Interviewer: Let's start with the sequences. The target is a beta-lactamase from Actinomycetes, possibly just one domain of it: MPSMKRRTALKLGLGTAGVATAAGVGYGVANAEDADTPEITNAKDAAKQIARIFERESSRAGGTWHAHITVADDDGSLITAVDKASDTKVEAMSTNKLPVAVNVLTKVDSGKISLANKMRVEDPYIVWDGDGTIPYDGSYPSEISLGHTLALLLSISEDTSSRLCSQVTTAKDINEYLTSLGYKETQVEPVPDTDRWYLGTTSAKEMHDFWQRLIGVELVKQESTEYLLKILRSAEAFPDGIRHKLTTPERMQVATKAGWSEQWRNEVGLIHNKAGVPVIAFSMFASSEDNQDDYSPNHPLVNARSRMGRKFFDIAQRLDGSAKLRMESDEVQKEYNPGRG
And this is the starting binder, a 93-residue minibinder: GLEEILEAIRERFEAKLPDLTEKSKERFRKNMEIAINAFREIVEEYGAIEDEEDRERLTRVFLLSLIIGINALLRKILKEEGLLSEEDARPGI

Computed backbone of the complex, before any changes:
Amino acid sequence: MPSMKRRTALKLGLGTAGVATAAGVGYGVANAEDADTPEITNAKDAAKQIARIFERESSRAGGTWHAHITVADDDGSLITAVDKASDTKVEAMSTNKLPVAVNVLTKVDSGKISLANKMRVEDPYIVWDGDGTIPYDGSYPSEISLGHTLALLLSISEDTSSRLCSQVTTAKDINEYLTSLGYKETQVEPVPDTDRWYLGTTSAKEMHDFWQRLIGVELVKQESTEYLLKILRSAEAFPDGIRHKLTTPERMQVATKAGWSEQWRNEVGLIHNKAGVPVIAFSMFASSEDNQDDYSPNHPLVNARSRMGRKFFDIAQRLDGSAKLRMESDEVQKEYNPGRG
Amino acid sequence: GLEEILEAIRERFEAKLPDLTEKSKERFRKNMEIAINAFREIVEEYGAIEDEEDRERLTRVFLLSLIIGINALLRKILKEEGLLSEEDARPGI
């Protein structure tokens, strides 16, 4: 088809083949030219392509980027694709909800607490006008399980759930745990005279390392690791950024945790191949003075992640990799039951 | 349908603006409409998804994303006007 203006091409797609136009907007269908690109069949070439895509998309979006992105080779070793200002301390925003959840799960693993434990949903814990839905769903005062609390904390970044976790852990426990793992930049910020926390800081490299240790089953037992991955890969979880241009089956191959504030748009996670091997790991922290009121998926820094995510996902499906823990998408759906809504 | 849901969202957030300055209310309304329009564009893109169940799931999840994004904007403005407690004013509780 001869070239046309992008908007006109979309109209023609609707008029002649709506399916083709939808596919052309990157909804689960590879661009024909991308499909004809010389095939990436090894991690080294994948890493080079990922680096080119990252540089193009981050430059297009503007802002200041801190990133660490790796590709797993067939022997499980990591090849660095992107390493940009990755040791610099950054505002973690909600990306630190994963370290919080992992700290809680160390206590579940030891038998000190259980996912069935009841968490009190009541006024001191409610975060009005934060992320999540608990203040608005009419359910409180109530009780929810610890497992439900962690699912909300990670799938929709529920801020009330973060505060509920202070019923079972403390800022002190979280930070001692993170220090014991050797982290210097990754910490929560204690709220004075309480056991609670603000989400604090990290670095792109430390958060990437944390996710690698998680999937290496080095942080919590395999059962707890699988529980977290099912939440992070849920079809019901936030589809912004990396997951935005993916179909539901493709999103279930991607584990992510995003974070945001006025200037920050952050995302950390893993892209699995169909065999359930996490072949790409990404840790991206971007900030800008521009567009601070835009919390939509159309924010330039978020759009950059969306375009990266489409292309990184397609690359990941060409890689075999190797991993200690493999989790195919049907295991995610069975246990989490994401189709219930 | 969709437009009725979006109007209910507008009404809910309007009811939460009582103590903001008129300048902050205008800023909030403008950016809430930008977010609503972005969501409407996403729902239009999903109209081409063949699997009705997948289309409905994605629409529901992006609707949640819209609500959370409008909340984040409101929190930012409340923070700037000094209407949050010190603990609530910090992002990422």
How does it sit on the target?

Designer: Mostly through its second and third helices and the loop at its end. In helix 2, Ile42 rests on the target's His244 and Pro297, and Arg27 pairs with the target's Asp293. In helix 3, Arg57 and Arg60 face the target's Glu236, while Lys76 and Lys79 reach its Asp293 and Glu262. In the end loop, Glu87 and Asp88 meet target arginines. All of this is computed: a structure prediction model supplies both the poses and the verdicts on binding, and no assay has tested any of it.

Interviewer: Take the end loop first. Does binding get worse or better with the E87P mutant?

Designer: Worse, most likely, so the starting design remains the running best. Glu87 forms salt bridges with the target's Arg163 and Arg196 and lies against Val191 and Tyr198. Pro87 keeps no steady contact with the target. Proline has no charge to offer two arginines, which probably accounts for much of the loss. The pose also shifts, and the binder's Arg90 and Lys79 lose their salt bridges to the target's Glu189 and Glu262.

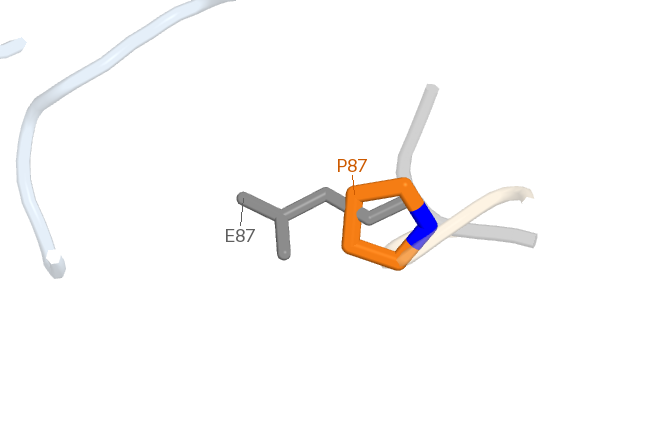
E87P, with the old side chain in gray and the new one in orange, the old binder laid onto the new pose, and no target residue (blue) close enough to be drawn. Only one of the repeated predictions is pictured each time, with dashes for its possible hydrogen bonds; the discussion ignores those that don't recur across predictions.

Interviewer: Now helix 3. Does R57S strengthen or weaken the complex?

Designer: Neither, by the prediction; it comes out about level, and the running best stays as it is. Arg57 has a salt bridge to the target's Glu236 and covers part of Thr248. Ser57 is too short to do the same and only grazes that area. Perhaps the loss is cushioned because the binder's Arg60 also pairs with Glu236 in the starting design.

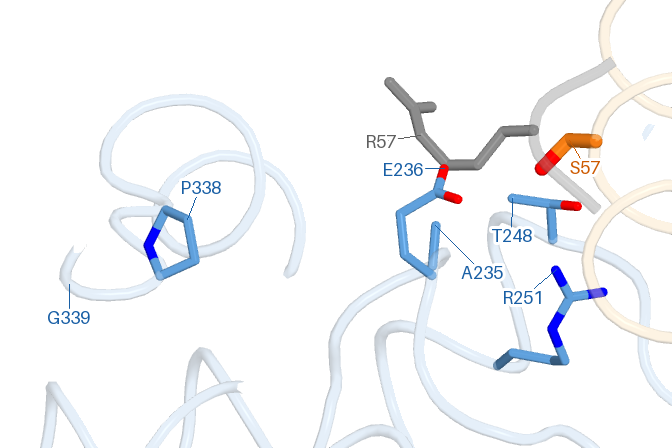
R57S beside the target's Ala235, Glu236, Thr248 and Arg251.

Interviewer: How do you rate G69V, further along helix 3?

Designer: Harmful, most likely, and it isn't kept. Gly69 only brushes the target's Trp260 and Tyr295. Val69 presses on both, and on Ser296 as well, so the mutant gains contact yet is predicted to bind less well. The added bulk may crowd a tight spot, since the whole pose shifts.

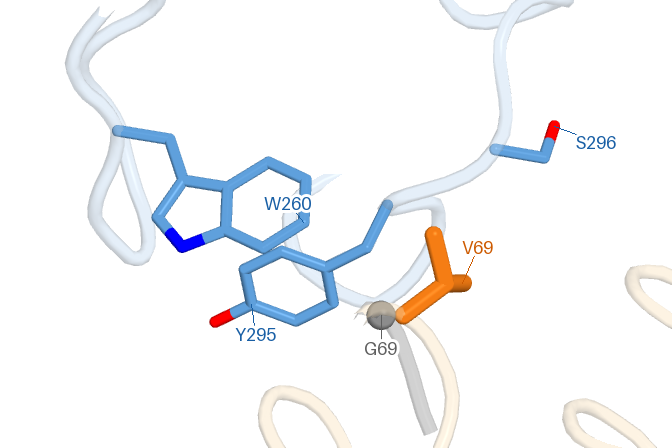
G69V beside the target's Trp260, Tyr295 and Ser296.

Interviewer: And N31R, in helix 2: does binding get worse or better?

Designer: Much worse, most likely, so the running best is still the starting design. Asn31 sits against the target's Asp293. With Arg31, the model no longer settles on a convincing complex. Charge alone would suggest that arginine suits an aspartate, so the contacts don't explain this result.

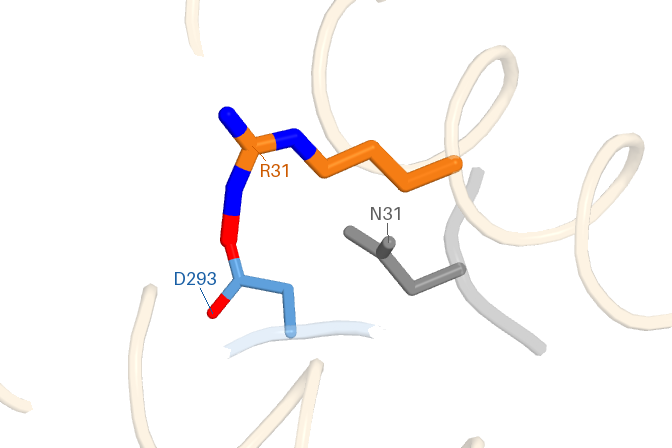
N31R beside the target's Asp293.

Interviewer: Next, a double mutant in helix 3, A72S+L78K. Does it strengthen or weaken the complex?

Designer: It strengthens it, by the prediction, and becomes the running best. Ala72 already lies on the target's Trp260 and Tyr295; Ser72 keeps both contacts and adds a hydrogen bond to Trp260. Leu78 hardly meets the target's Asp129, whereas Lys78 forms a salt bridge with it. Opposite charges make that second change a plausible help, but the two mutations arrive together, so neither can claim the gain.

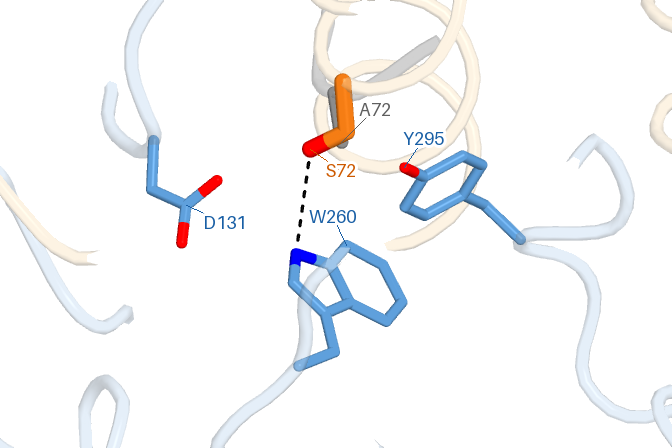
A72S beside the target's Asp131, Trp260 and Tyr295.

Interviewer: How do you rate K16E+I93E, one mutation in helix 1 and one in the end loop?

Designer: Harmful, most likely, so A72S+L78K stays in place as the running best. Lys16 has a salt bridge to the target's Asp129 and a hydrogen bond to Tyr136; Glu16 holds neither. Ile93 packs against the target's Val127, and Glu93 gives that up. A negative charge facing Asp129 and a charged group replacing a greasy one both look unfavorable, though the pair can't be separated. The binder's Asp88 also loses its salt bridge to the target's Arg163.

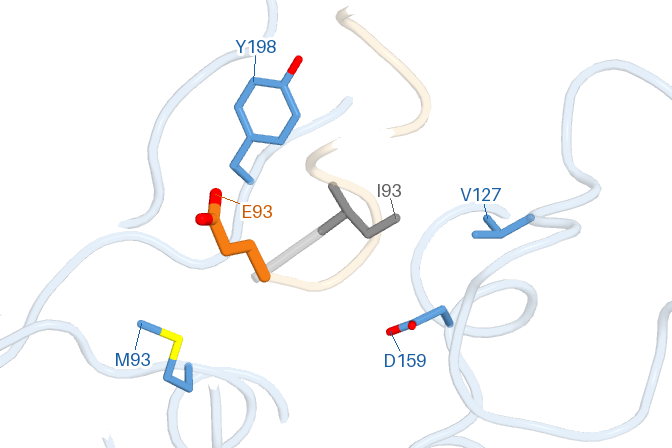
I93E beside the target's Met93, Val127, Asp159 and Tyr198.

Interviewer: What about L73P, in the middle of helix 3? Worse or better?

Designer: Better, most likely, and it joins the running best. Both Leu73 and Pro73 rest on the target's Asp293 and Tyr295, so the contacts at the site itself don't explain the gain. Elsewhere, the pose shifts: the binder's Glu41 picks up a hydrogen bond to the target's Asn298, while Ser72 loses its contacts with Trp260.

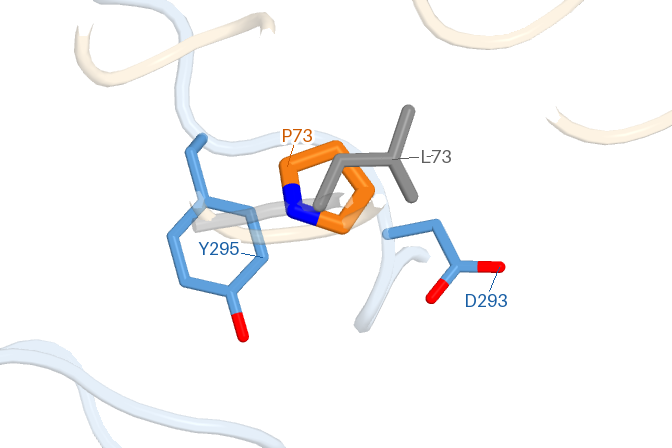
L73P beside the target's Asp293 and Tyr295.

Interviewer: Does I49Q, in the loop between helices 2 and 3, strengthen or weaken the complex?

Designer: It weakens it, by the prediction, and is dropped. In the running best, Ile49 has no steady contact with the target. Gln49 gains a hydrogen bond to the backbone of the target's Tyr27 and lies against that residue. But the pose moves, and the binder's Ser65 loses its hydrogen bond to the target's Asp240. The new bond apparently doesn't repay the cost.

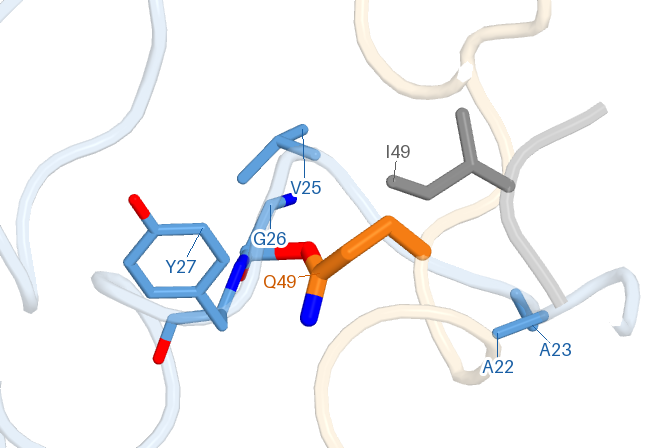
I49Q, with the old binder laid onto the new pose, near the target's Ala22, Ala23, Val25, Gly26 and Tyr27.

Interviewer: Back in helix 2, how do you rate E41N+A48E?

Designer: Very harmful, most likely, and the running best is unchanged. Glu41 hydrogen-bonds to the target's Asn298; Asn41, with its shorter side chain, just grazes it. Position 48 has no steady target contact before or after. That makes the lost bond a reasonable suspect, but this mutant alone can't clear A48E.

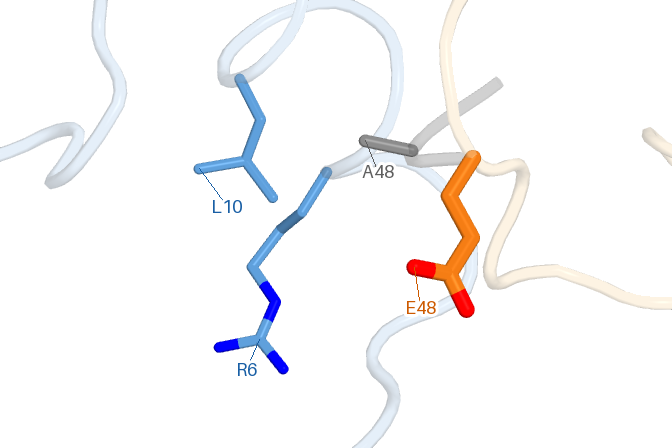
A48E near the target's Arg6 and Leu10.

Interviewer: And K76P+E87D, in helix 3 and the end loop: worse or better?

Designer: Much worse, most likely, so it isn't kept. Lys76 has a salt bridge to the target's Asp293, which uncharged Pro76 cannot make. Asp87 keeps the salt bridges to Arg163 and Arg196 and gains a hydrogen bond to Tyr198. The loss at 76 therefore looks the more serious, though the pair isn't split. The binder's Lys79 also lets go of the target's Glu262.

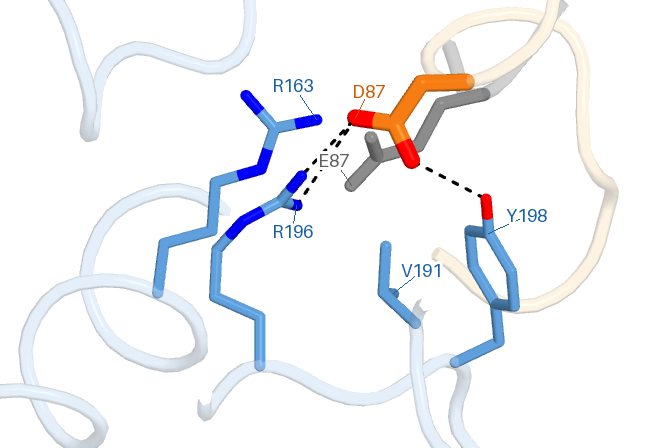
E87D beside the target's Arg163, Val191, Arg196 and Tyr198.

Interviewer: Position 73 again, now proline in the running best. Does P73Y strengthen or weaken the complex?

Designer: It weakens it greatly, by the prediction, and Pro73 stays. Tyr73 still touches the target's Asp293 and Tyr295 and even adds a hydrogen bond to Asp293. Nearby, the binder's Asn71 and Ser72 gain hydrogen bonds too. The contacts don't explain so large a drop.

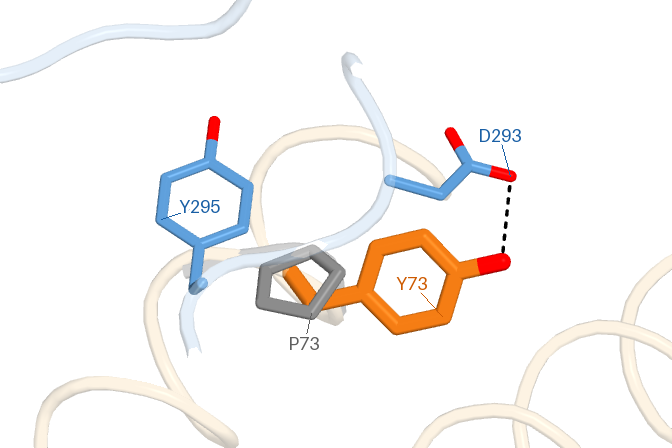
P73Y beside the target's Asp293 and Tyr295.

Interviewer: How do you rate P73I at the same place?

Designer: Very harmful, most likely, so proline holds once more. Ile73 still lies on the target's Tyr295 but no longer on Asp293, and the binder's Glu41 loses its hydrogen bond to Asn298. That distant loss may matter, as the pose shifts with the mutation.

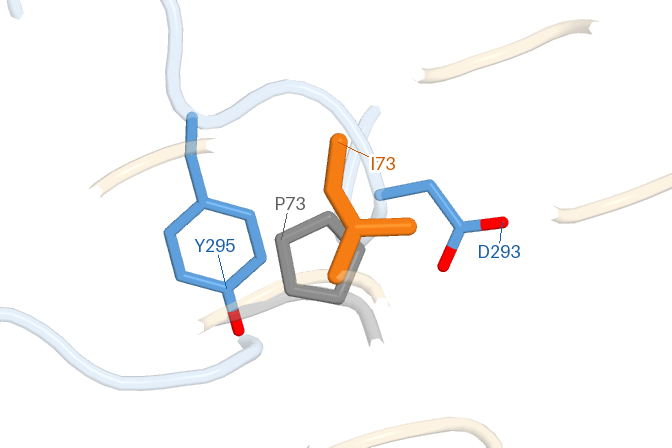
P73I beside the target's Asp293 and Tyr295.

Interviewer: At the start of helix 3, does D54E make binding worse or better?

Designer: Better, most likely, and it is carried forward. Asp54 hydrogen-bonds to the target's Thr248. Glu54 does that, bonds to the residue's backbone as well, and packs against it. The longer side chain with the same charge probably allows the fuller contact. The binder's Glu45 also gains a salt bridge to the target's Lys245.

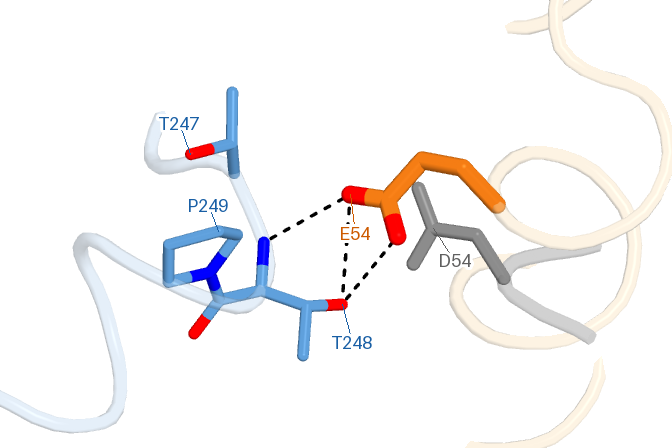
D54E, with the old binder laid onto the new pose, beside the target's Thr247, Thr248 and Pro249.

Interviewer: And E41I, in helix 2: does it strengthen or weaken the complex?

Designer: It weakens it greatly, by the prediction, and the running best stands. Glu41's hydrogen bond to the target's Asn298 disappears, since isoleucine has no polar group to replace it. The salt bridge from the binder's Glu45 to Lys245 goes as well.

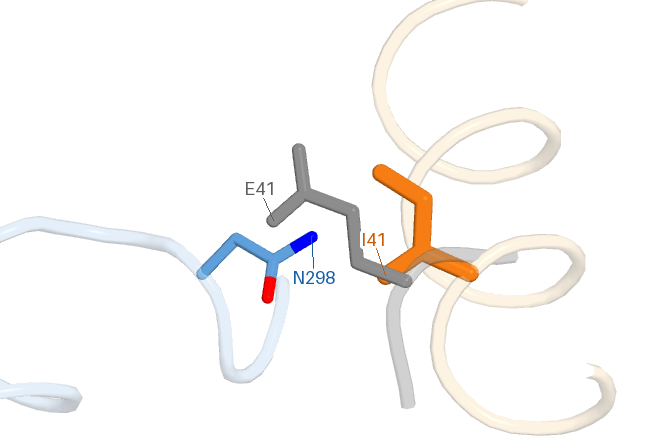
E41I beside the target's Asn298.

Interviewer: So which design finishes best?

Designer: The one carrying D54E+A72S+L73P+L78K, predicted to bind far better than the starting design: GLEEILEAIRERFEAKLPDLTEKSKERFRKNMEIAINAFREIVEEYGAIEDEEERERLTRVFLLSLIIGINSPLRKIKKEEGLLSEEDARPGI

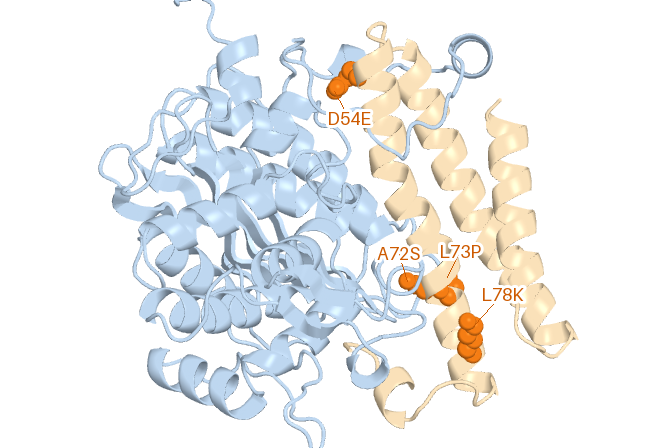
The whole final complex, with the target in pale blue, the binder in pale orange, and the side chains that differ from the start as orange spheres.

Interviewer: What does this target want from a binder?

Designer: The predictions favor matching its charges. Acidic side chains suit Arg163 and Arg196, where Glu87 sits; lysines suit Asp129, Asp293 and Glu262, from positions 78, 76 and 79. The evidence for Lys76 and Lys78 comes from double mutants, so it is less certain.

They also favor polar side chains with enough reach: Glu54 at Thr248, and Glu41 at Asn298, where both replacements do badly, one of them alongside A48E. Position 73 prefers proline to leucine, and tyrosine and isoleucine fare far worse there, for reasons the contacts leave open. Greasy residues such as Ile42 and Phe62 cover His244 and Pro297, though no mutant tests them.

As for what to avoid: bulk at Gly69, arginine at Asn31, glutamine at Ile49, and probably negative charge at Lys16 or Ile93, which are tested only together. Arg57 seems more forgiving, at least toward serine. And extra contacts are no guarantee: G69V, I49Q and P73Y all gain some and are still predicted to bind less well.